# Shaping a minibinder against a DUF3253 protein

Our target is a DUF3253 domain-containing protein from Rhodospirillales. The site we are looking at combines helices, loops and a short stretch of strand, and it mixes positively charged side chains with hydrophobic patches.

Here is the target: MTTPDPDADALPDRTDPGPGRPEPARAGTPRPASPRPPSPGVLRDEILRQTAARGPQHSICPSEVARALDPDGWRSLLGPVRAEAAALAREGCIEVLRKGKPVQPEAMRGVLRLRAR

And here is our starting minibinder, 71 residues long: SIYEDILSDHIRALNILKSRDADAFYDVVDRLSGLLKIFLQNGQISQEVYDEYYDRMDKVFAEFQAIMAAQ

The two are predicted to dock like this:
């Protein structure tokens, strides 16, 4: 073995996806009061984006997807992210890993990672 | 061994963080899972040790999930 596998490495730069929270101190800018959680399509696209960016030699944690989409409320996204990752794995778009090995979506449990195919 | 000491230290950190800092908890999970892989690949721990510490990480992770669900 000539080099260690950087499986848990290669964390990409954070990309600022846009302005932070709007300033709530001013009452002149009505904002929609319907904060919709990211749709399944948005979750799916972010999973695909991050796994593709990390490449098939590395993996990501599902929390990285959730944090990128909602840094303040990411914990509530963990279930939905897990569900979309399972759907993507059923479609053959990504792999879900446990103990470094692909698992079927029906056997997802414990600490998991996601990887591009 | 020094490798098992390192793994144990990460498990201890997870136990502390699981109720205090979810962001740090996930960061340590990521690091520990990577260390487990590298230590096994390099022959620094056995498969038996790898499986033991992975299962201990999973146990703390399940406890963390239960704490998050209660909030």
């Amino acid at each position: 073995m000539t080099t260690p596998d950087p499986d848990a490495d290669a964390l990409p730069d954070r990309t600022d996806p846009g302005p932070g929270r709007p300033e709530p101190a001013r009452a002149g800018t009505p904002r929609p009061a319907s904060p919709r959680p990211p749709s399944p399509g948005v979750l799916r696209d972010e999973i695909l984006r991050q796994t593709a960016a990390r490449g098939p030699q590395h993996s990501i944690c599902p929390s990285e997807v959730a944090r990128a989409l909602d840094p303040d409320g990411w914990r509530s996204l963990l279930g939905p992210v897990r569900a979309e990752a399972a759907a993507l794995a059923r479609e053959g778009c990504i792999e879900v890993l446990r103990k470094g090995k692909p698992v079927q979506p029906e056997a997802m449990r414990g600490v998991l990672r996601l990887r591009a195919r | 061994s020094i490798y098992e000491d390192i793994l144990s230290d990460h498990i201890r950190a997870l136990n502390i963080l699981k109720s205090r800092d979810a962001d740090a908890f996930y960061d340590v999970v990521d690091r520990l899972s990577g260390l487990l892989k590298i230590f096994l690949q390099n022959g620094q721990i056995s498969q038996e040790v790898y499986d033991e510490y992975y299962d201990r990480m999973d146990k703390v992770f399940a406890e963390f999930q239960a704490i998050m669900a209660a909030q």

Every structure and binding effect you will meet is predicted by computer, and none is measured in a laboratory.

The binder presents two helices to the target. On helix 2, Y26 rests against the target's W74 and L78, while D23 and D27 pair with its R67. On helix 3, Y54 and several acidic residues meet the target's R98 and K99. Both helices touch target V111. We compare each mutant with the best design so far, which we call the working design.

## 1. D27Y + D58E

Where D27Y + D58E is made, the binder's predicted affinity climbs. On helix 2, position 27 trades its salt bridge with target R67 for packing against P12. On helix 3, the longer E58 keeps the salt bridge to target R98 and the hydrogen bond to V111's backbone, and packs against V111 in place of G110.

The whole binder also shifts: its D23 now pairs with target R75, and its S33 hydrogen-bonds to target R113. We cannot credit either substitution alone, and we carry both forward.

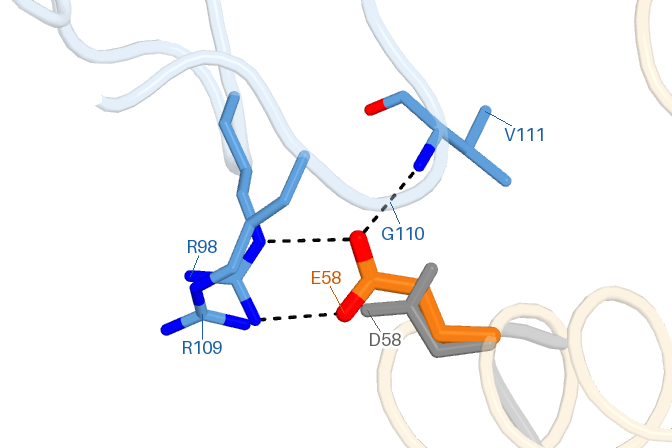
D58E near target R98, G110 and V111, with the old binder laid onto the new pose, the old side chain gray, the new one orange and target residues blue. Only one of the repeated predictions is pictured each time, with dashes for its possible hydrogen bonds; the text follows the consensus of the predictions, so the two can differ.

## 2. A22Y + R31N

Carrying A22Y + R31N, the binder is predicted to bind less well than the working design. Both positions lie on helix 2. Y22 rests against target R75, as alanine did, and N31 gives up a faint touch on target L11. The pose moves, perhaps to accommodate the ring, but the contacts offer no clear cause. We keep neither.

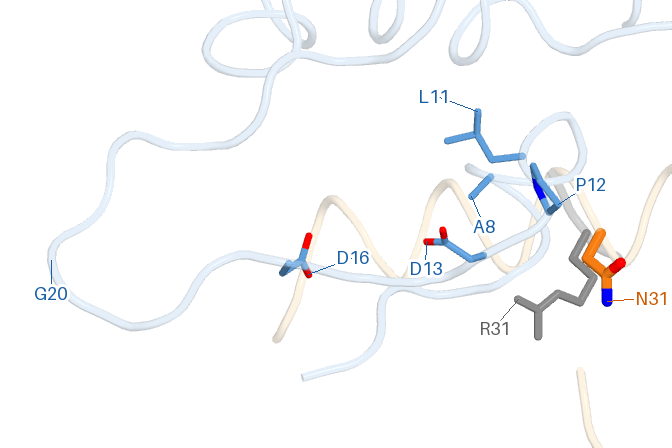
R31N, with target residues including L11, P12 and D13.

## 3. R31E + F61Y

The R31E + F61Y pair boosts computed affinity for the target. E31 has no lasting contact where arginine grazed target L11, and Y61, on helix 3, covers target G110 and V111 as phenylalanine did. Elsewhere, binder Y27 settles against target R67. Swapping a positive charge for a negative one may suit this basic site, though we cannot separate that from the added hydroxyl. Both join the working design.

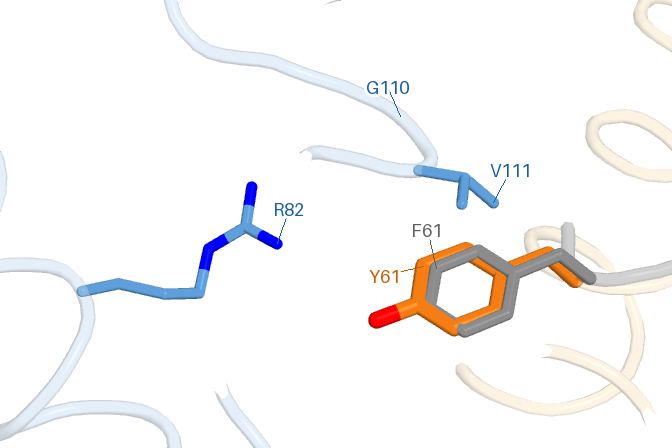
F61Y beside target R82, G110 and V111.

## 4. K37E

Where K37E is made, modelled affinity climbs steeply. The lysine on helix 2 donated a hydrogen bond to the backbone of target Q57. Glutamate instead lies against H58 and hydrogen-bonds to both the backbone and side chain of S59. Binder Q41 gains hydrogen bonds to target Q57 and H58, and binder Y50 gains one to the backbone of target G100.

A carboxylate can accept several hydrogen bonds at once, which seems to suit this loop, and the charge reversal may also relieve repulsion. We keep K37E.

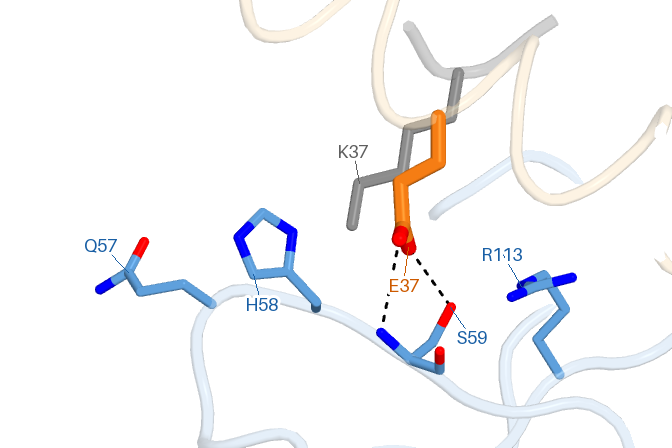
K37E with target Q57, H58, S59 and R113.

## 5. V29I + E58Y

Carrying V29I + E58Y, the binder is severely impaired in predicted binding. On helix 2, I29 only brushes target V111, where valine packed. Y58 lies against target G110 but forfeits the R98 salt bridge and the hydrogen bond to V111's backbone. Binder Y54 also stops packing against those two residues. The fit around V111 appears to loosen, and either substitution could be responsible. We drop both.

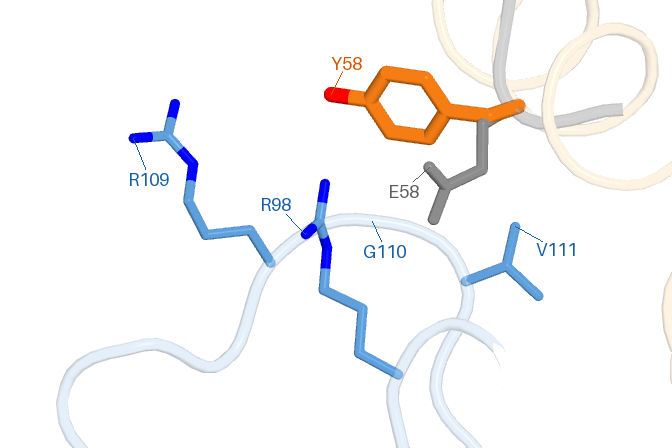
E58Y with target R98, R109, G110 and V111.

## 6. I38M

The I38M substitution leaves predicted affinity about where it was. Isoleucine, on helix 2, only grazes target H58, and the more flexible methionine finds no regular partner. There seems to be little to lose at this edge of the interface, and I38 stays.

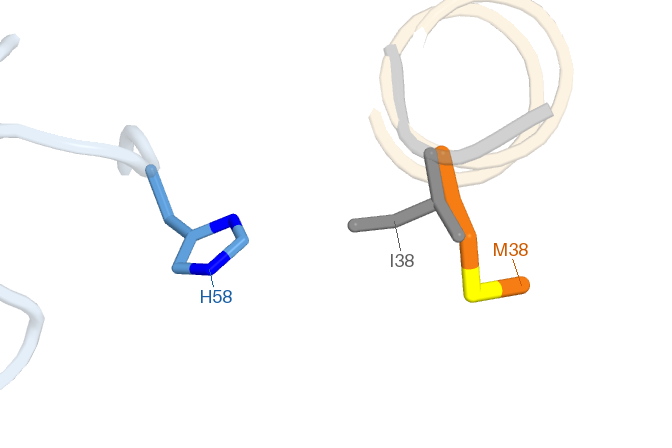
I38M near target H58.

## 7. V29L + M68E

Where V29L + M68E is made, computed affinity is preserved. Leucine takes over valine's packing against target V111. On helix 3, E68 turns a glancing contact with target R75 into a salt bridge, while binder D51 loses its packing against target K99. Notice that a new salt bridge need not bring a net gain, possibly because exposed charges are already well served by water. The working design stands.

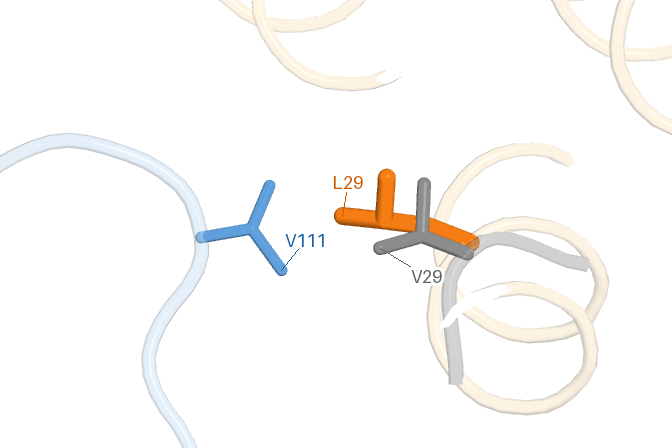
V29L beside target V111.

## 8. E37S + I38N

Carrying E37S + I38N, the binder is expected to bind more weakly than the working design. S37 loses glutamate's hold on target H58 and S59, and binder Q41 loses its hydrogen bond to H58. N38 skims that histidine much as isoleucine did. The likeliest reading is that serine is too short to reach the loop, although we cannot exclude a cost from N38. Neither goes forward.

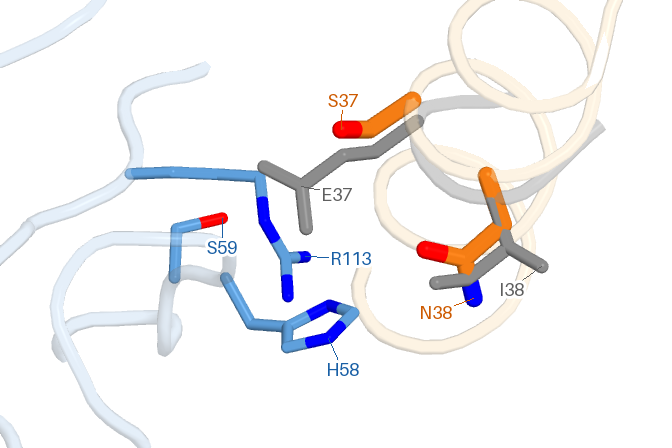
E37S + I38N with target H58, S59 and R113.

## 9. S33E

The S33E substitution badly compromises predicted affinity. Serine, on helix 2, hydrogen-bonds to target R113, so you might expect glutamate to make a salt bridge there. Yet the mutant cannot be placed reliably on the target, leaving us no new contacts to read. Perhaps the space is too tight for the longer side chain. We keep S33.

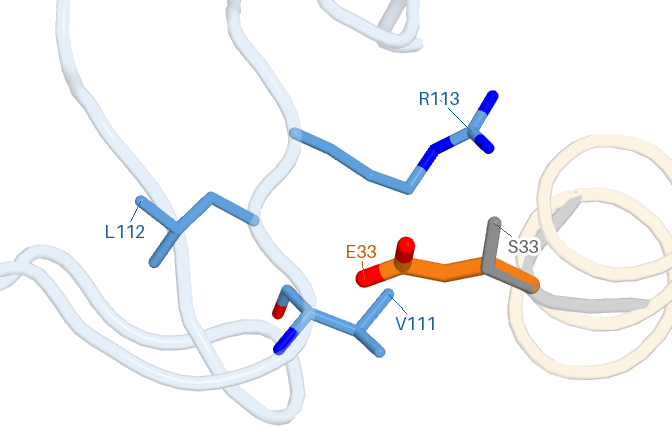
S33E laid onto the earlier design's pose, with target V111, L112 and R113.

## 10. E37K + E58A

Where E37K + E58A is made, modelled affinity falls sharply. Again we have no trustworthy bound arrangement. The mutant removes the glutamate holding target H58 and S59, along with the one holding R98 and V111. It plausibly weakens the grip of both helices while making the binder less negative against a positive site. Both glutamates stay.

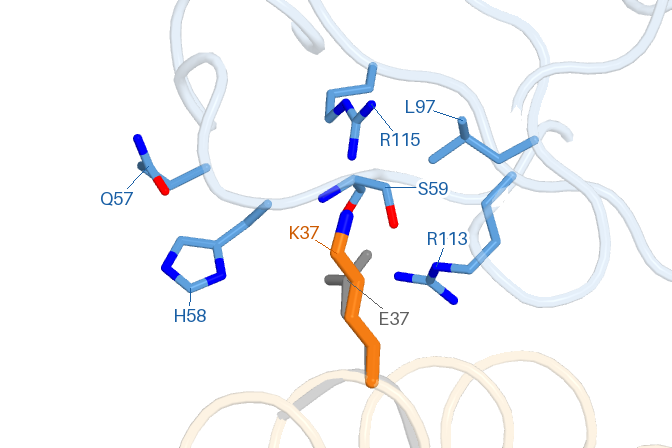
E37K laid onto the earlier design's pose, with target residues including H58, S59, R113 and R115.

## 11. Y27F

Carrying Y27F, the binder is essentially unchanged in predicted binding. Phenylalanine lies against target R67 just as tyrosine does. Aromatic rings are good partners for arginine, and this comparison suggests that the hydroxyl adds little. With no clear gain, we retain Y27.

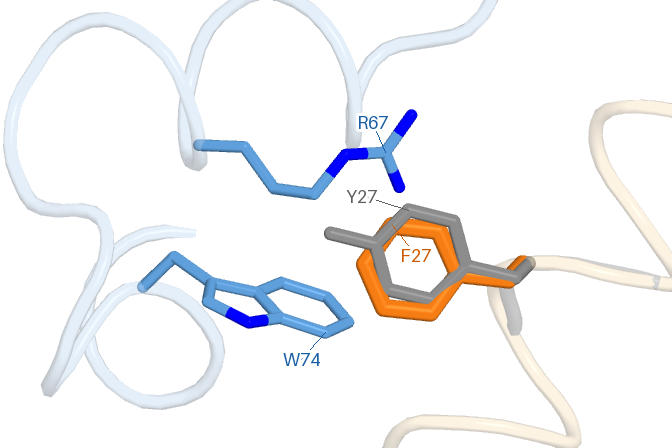
Y27F with target R67 and W74.

## 12. E37Q

The E37Q substitution compromises computed affinity for the target. Glutamine lets go of target H58 and S59 and merely brushes G100, while binder Q41 loses its hydrogen bonds to target Q57 and H58. This is a useful comparison, because glutamine has nearly the shape of glutamate without its charge. Length alone is apparently not enough, so E37 stays.

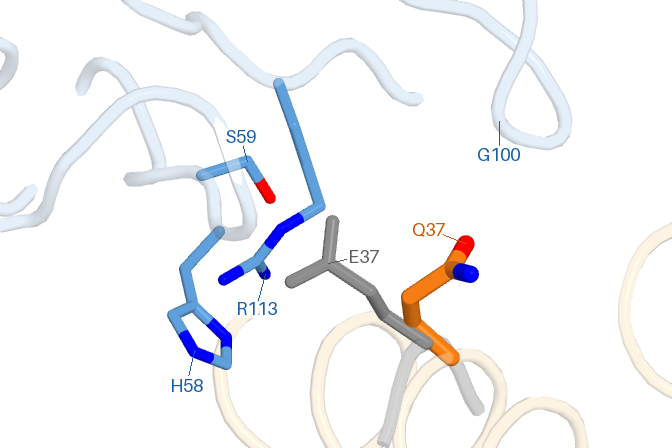
E37Q with target H58, S59, G100 and R113.

## 13. D51E

Where D51E is made, predicted affinity holds steady. Aspartate, on helix 3, rests against target K99, whereas the longer glutamate makes no lasting contact. We can infer that this bit of packing contributes little. The working design keeps D51.

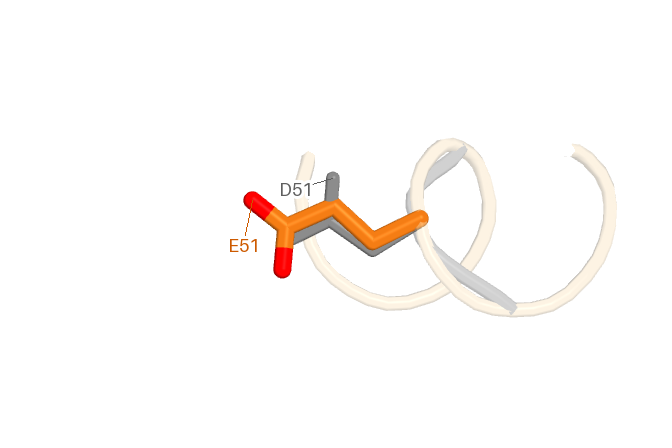
D51E, with the old binder laid onto the new pose and no target residue close enough to draw.

## 14. V29L + D51E

Carrying V29L + D51E, the binder roughly matches the working design in modelled binding. This time L29 only grazes target V111, and E51 again loses touch with target K99. Both substitutions preserve the side chain's chemical character, and both positions seem to tolerate the extra carbon. We adopt neither.

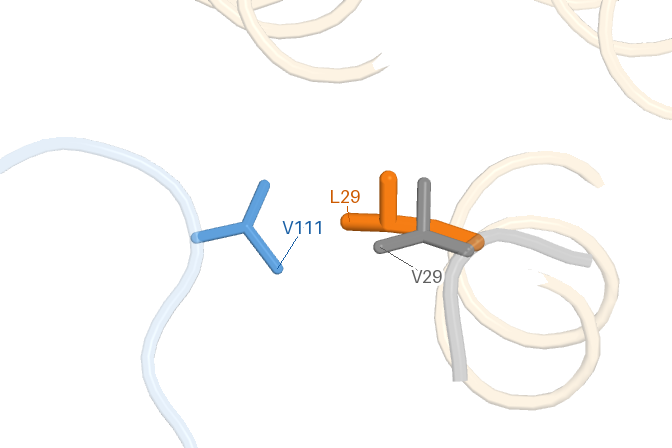
V29L near target V111.

## 15. Y27E + M57F

The Y27E + M57F pair greatly reduces predicted affinity. Despite its complementary charge, E27 scarcely reaches target R67, where the ring had packed. On helix 3, F57 keeps methionine's contact with target V111, but binder V29 loses its own, and binder D30 loses a backbone hydrogen bond to target R113. The cost could come from the missing ring at 27, crowding at 57, or both. We set the pair aside.

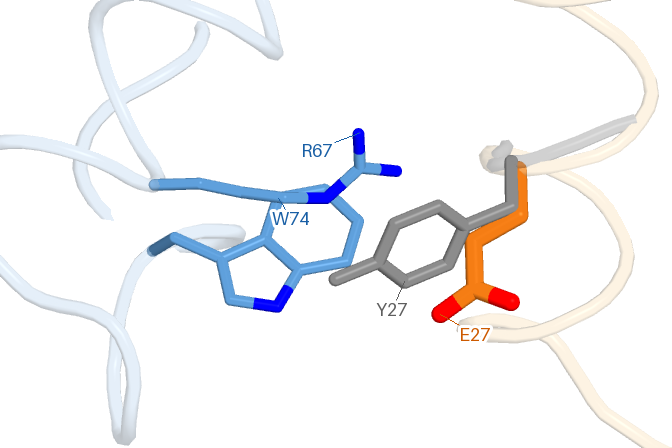
Y27E with target R67 and W74.

## 16. Y50T + E58Q

Where Y50T + E58Q is made, expected affinity is about the same. On helix 3, T50 gives up tyrosine's contacts with target K99 and G100. Q58 loses the salt bridge to target R98, but packs against K99 and V111 and keeps the hydrogen bond to V111's backbone. Binder Y54 sheds some contact with target R98 and K99 and picks up G100.

So the backbone bond at 58 may matter more than the charge, although the two substitutions could offset each other. The working design is unchanged.

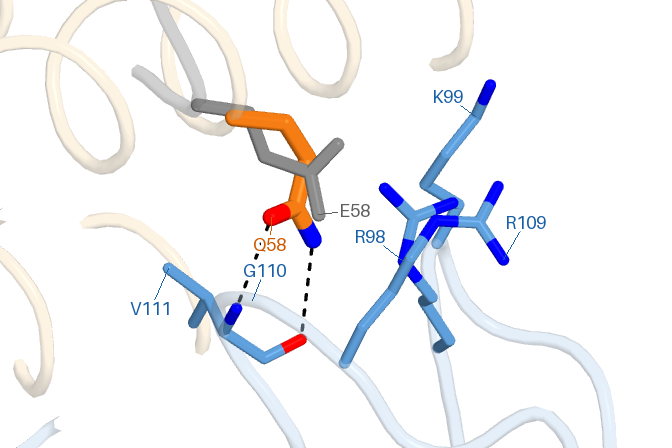
E58Q with target residues including R98, K99 and V111.

## 17. Y27D + Y54E

Carrying Y27D + Y54E, the binder is impaired in computed binding. D27 exchanges ring packing for the original salt bridge with target R67, while binder D30 loses its bridge to that arginine. E54 still touches target K99, but lacks tyrosine's packing against R98 and V111 and its hydrogen bonds to the K99 and V111 backbones. Added negative charge seems a poor replacement for these rings, though we cannot divide the cost between them. Both tyrosines stay.

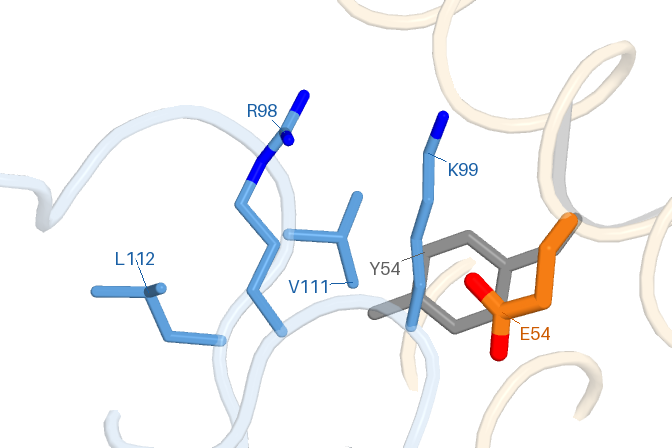
Y54E with target R98, K99, V111 and L112.

## 18. Y54E + E58S

The Y54E + E58S pair lowers predicted affinity for the target. E54 again retains only packing against target K99. The short S58 just brushes that lysine and gives up glutamate's links to R98 and V111. Both positions thus lose their hydrogen bonds to the target's backbone, a plausible reason for the decline. We take neither substitution.

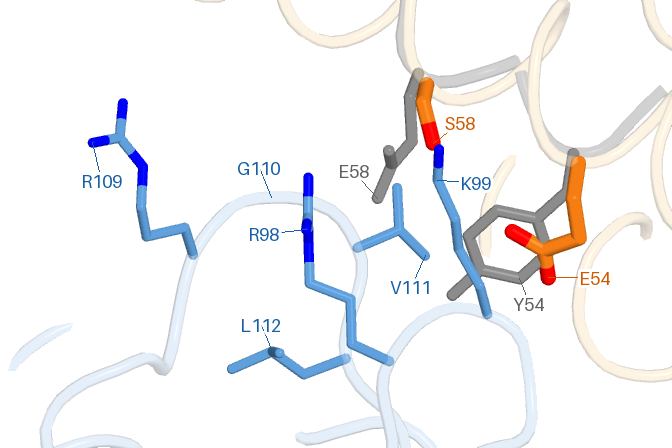
Y54E + E58S with target residues including R98, K99, G110 and V111.

## 19. D55Y

Where D55Y is made, modelled affinity plunges. Aspartate, on helix 3, forms a salt bridge with target K99, while tyrosine finds no stable partner. The binder shifts, and over on helix 2, E37 and Q41 lose contacts with the target loop from Q57 to S59. This suggests that D55 helps position the whole binder, or that a bulky ring here disturbs the fit. We keep D55.

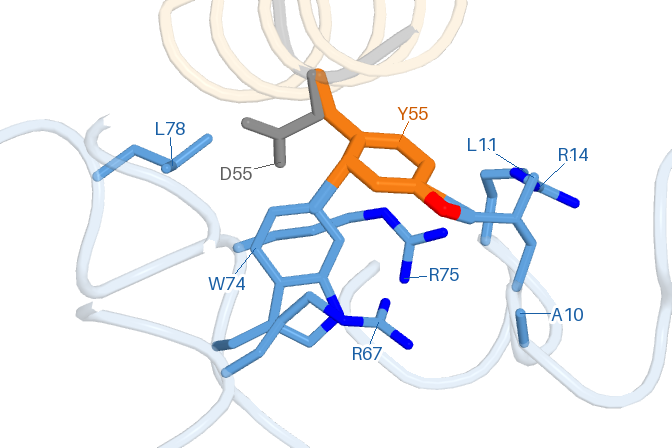
D55Y, with the old binder laid onto the new pose and target residues including L11, R14, R67 and W74.

## What this target wants

Our best design overall is mutant 4, which carries D27Y + R31E + K37E + D58E + F61Y relative to the start. It is predicted to bind far better than the starting design, with a confidently modelled interface.

Here is its sequence: SIYEDILSDHIRALNILKSRDADAFYYVVDELSGLLEIFLQNGQISQEVYDEYYDRMEKVYAEFQAIMAAQ

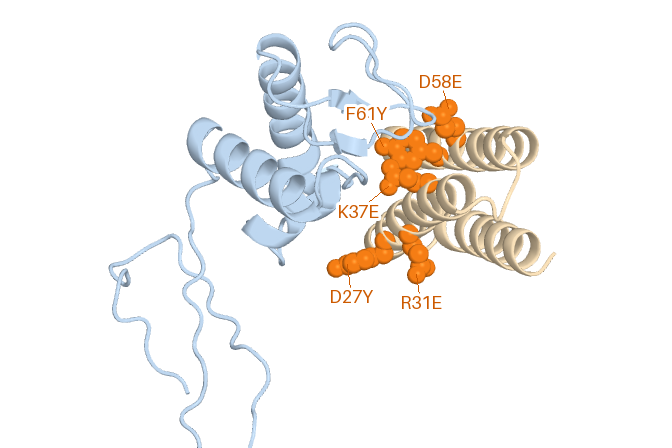
The final complex, with the target pale blue, the binder pale orange and side chains that differ from the start as orange spheres.

On the binder's helix 2, the predictions most clearly favor glutamate at 37, which works with Q41 to hold the target loop from Q57 to S59. They also favor the small serine at 33, facing target R113, and appear to prefer an aromatic ring at 27, against target R67. Binder D23, Y26 and D30 contact the target's helical region, but we have no substitutions to test them.

On helix 3, the predictions favor aspartate at 55, paired with target K99. Evidence from double mutants also points to tyrosine at 54 and glutamate or glutamine at 58, each hydrogen-bonding to the target's backbone. Binder V29, M57 and Y61 supply hydrophobic packing around target V111.

What should we avoid? The predictions disfavor lysine or glutamine at 37, glutamate at 33 and tyrosine at 55. Less directly, they argue against serine at 37, removing the ring at 54, and very small or aromatic side chains at 58. Although this site is rich in positive charge, adding acids does not reliably improve predicted binding: each needs the room and the reach to meet a partner without sacrificing useful packing.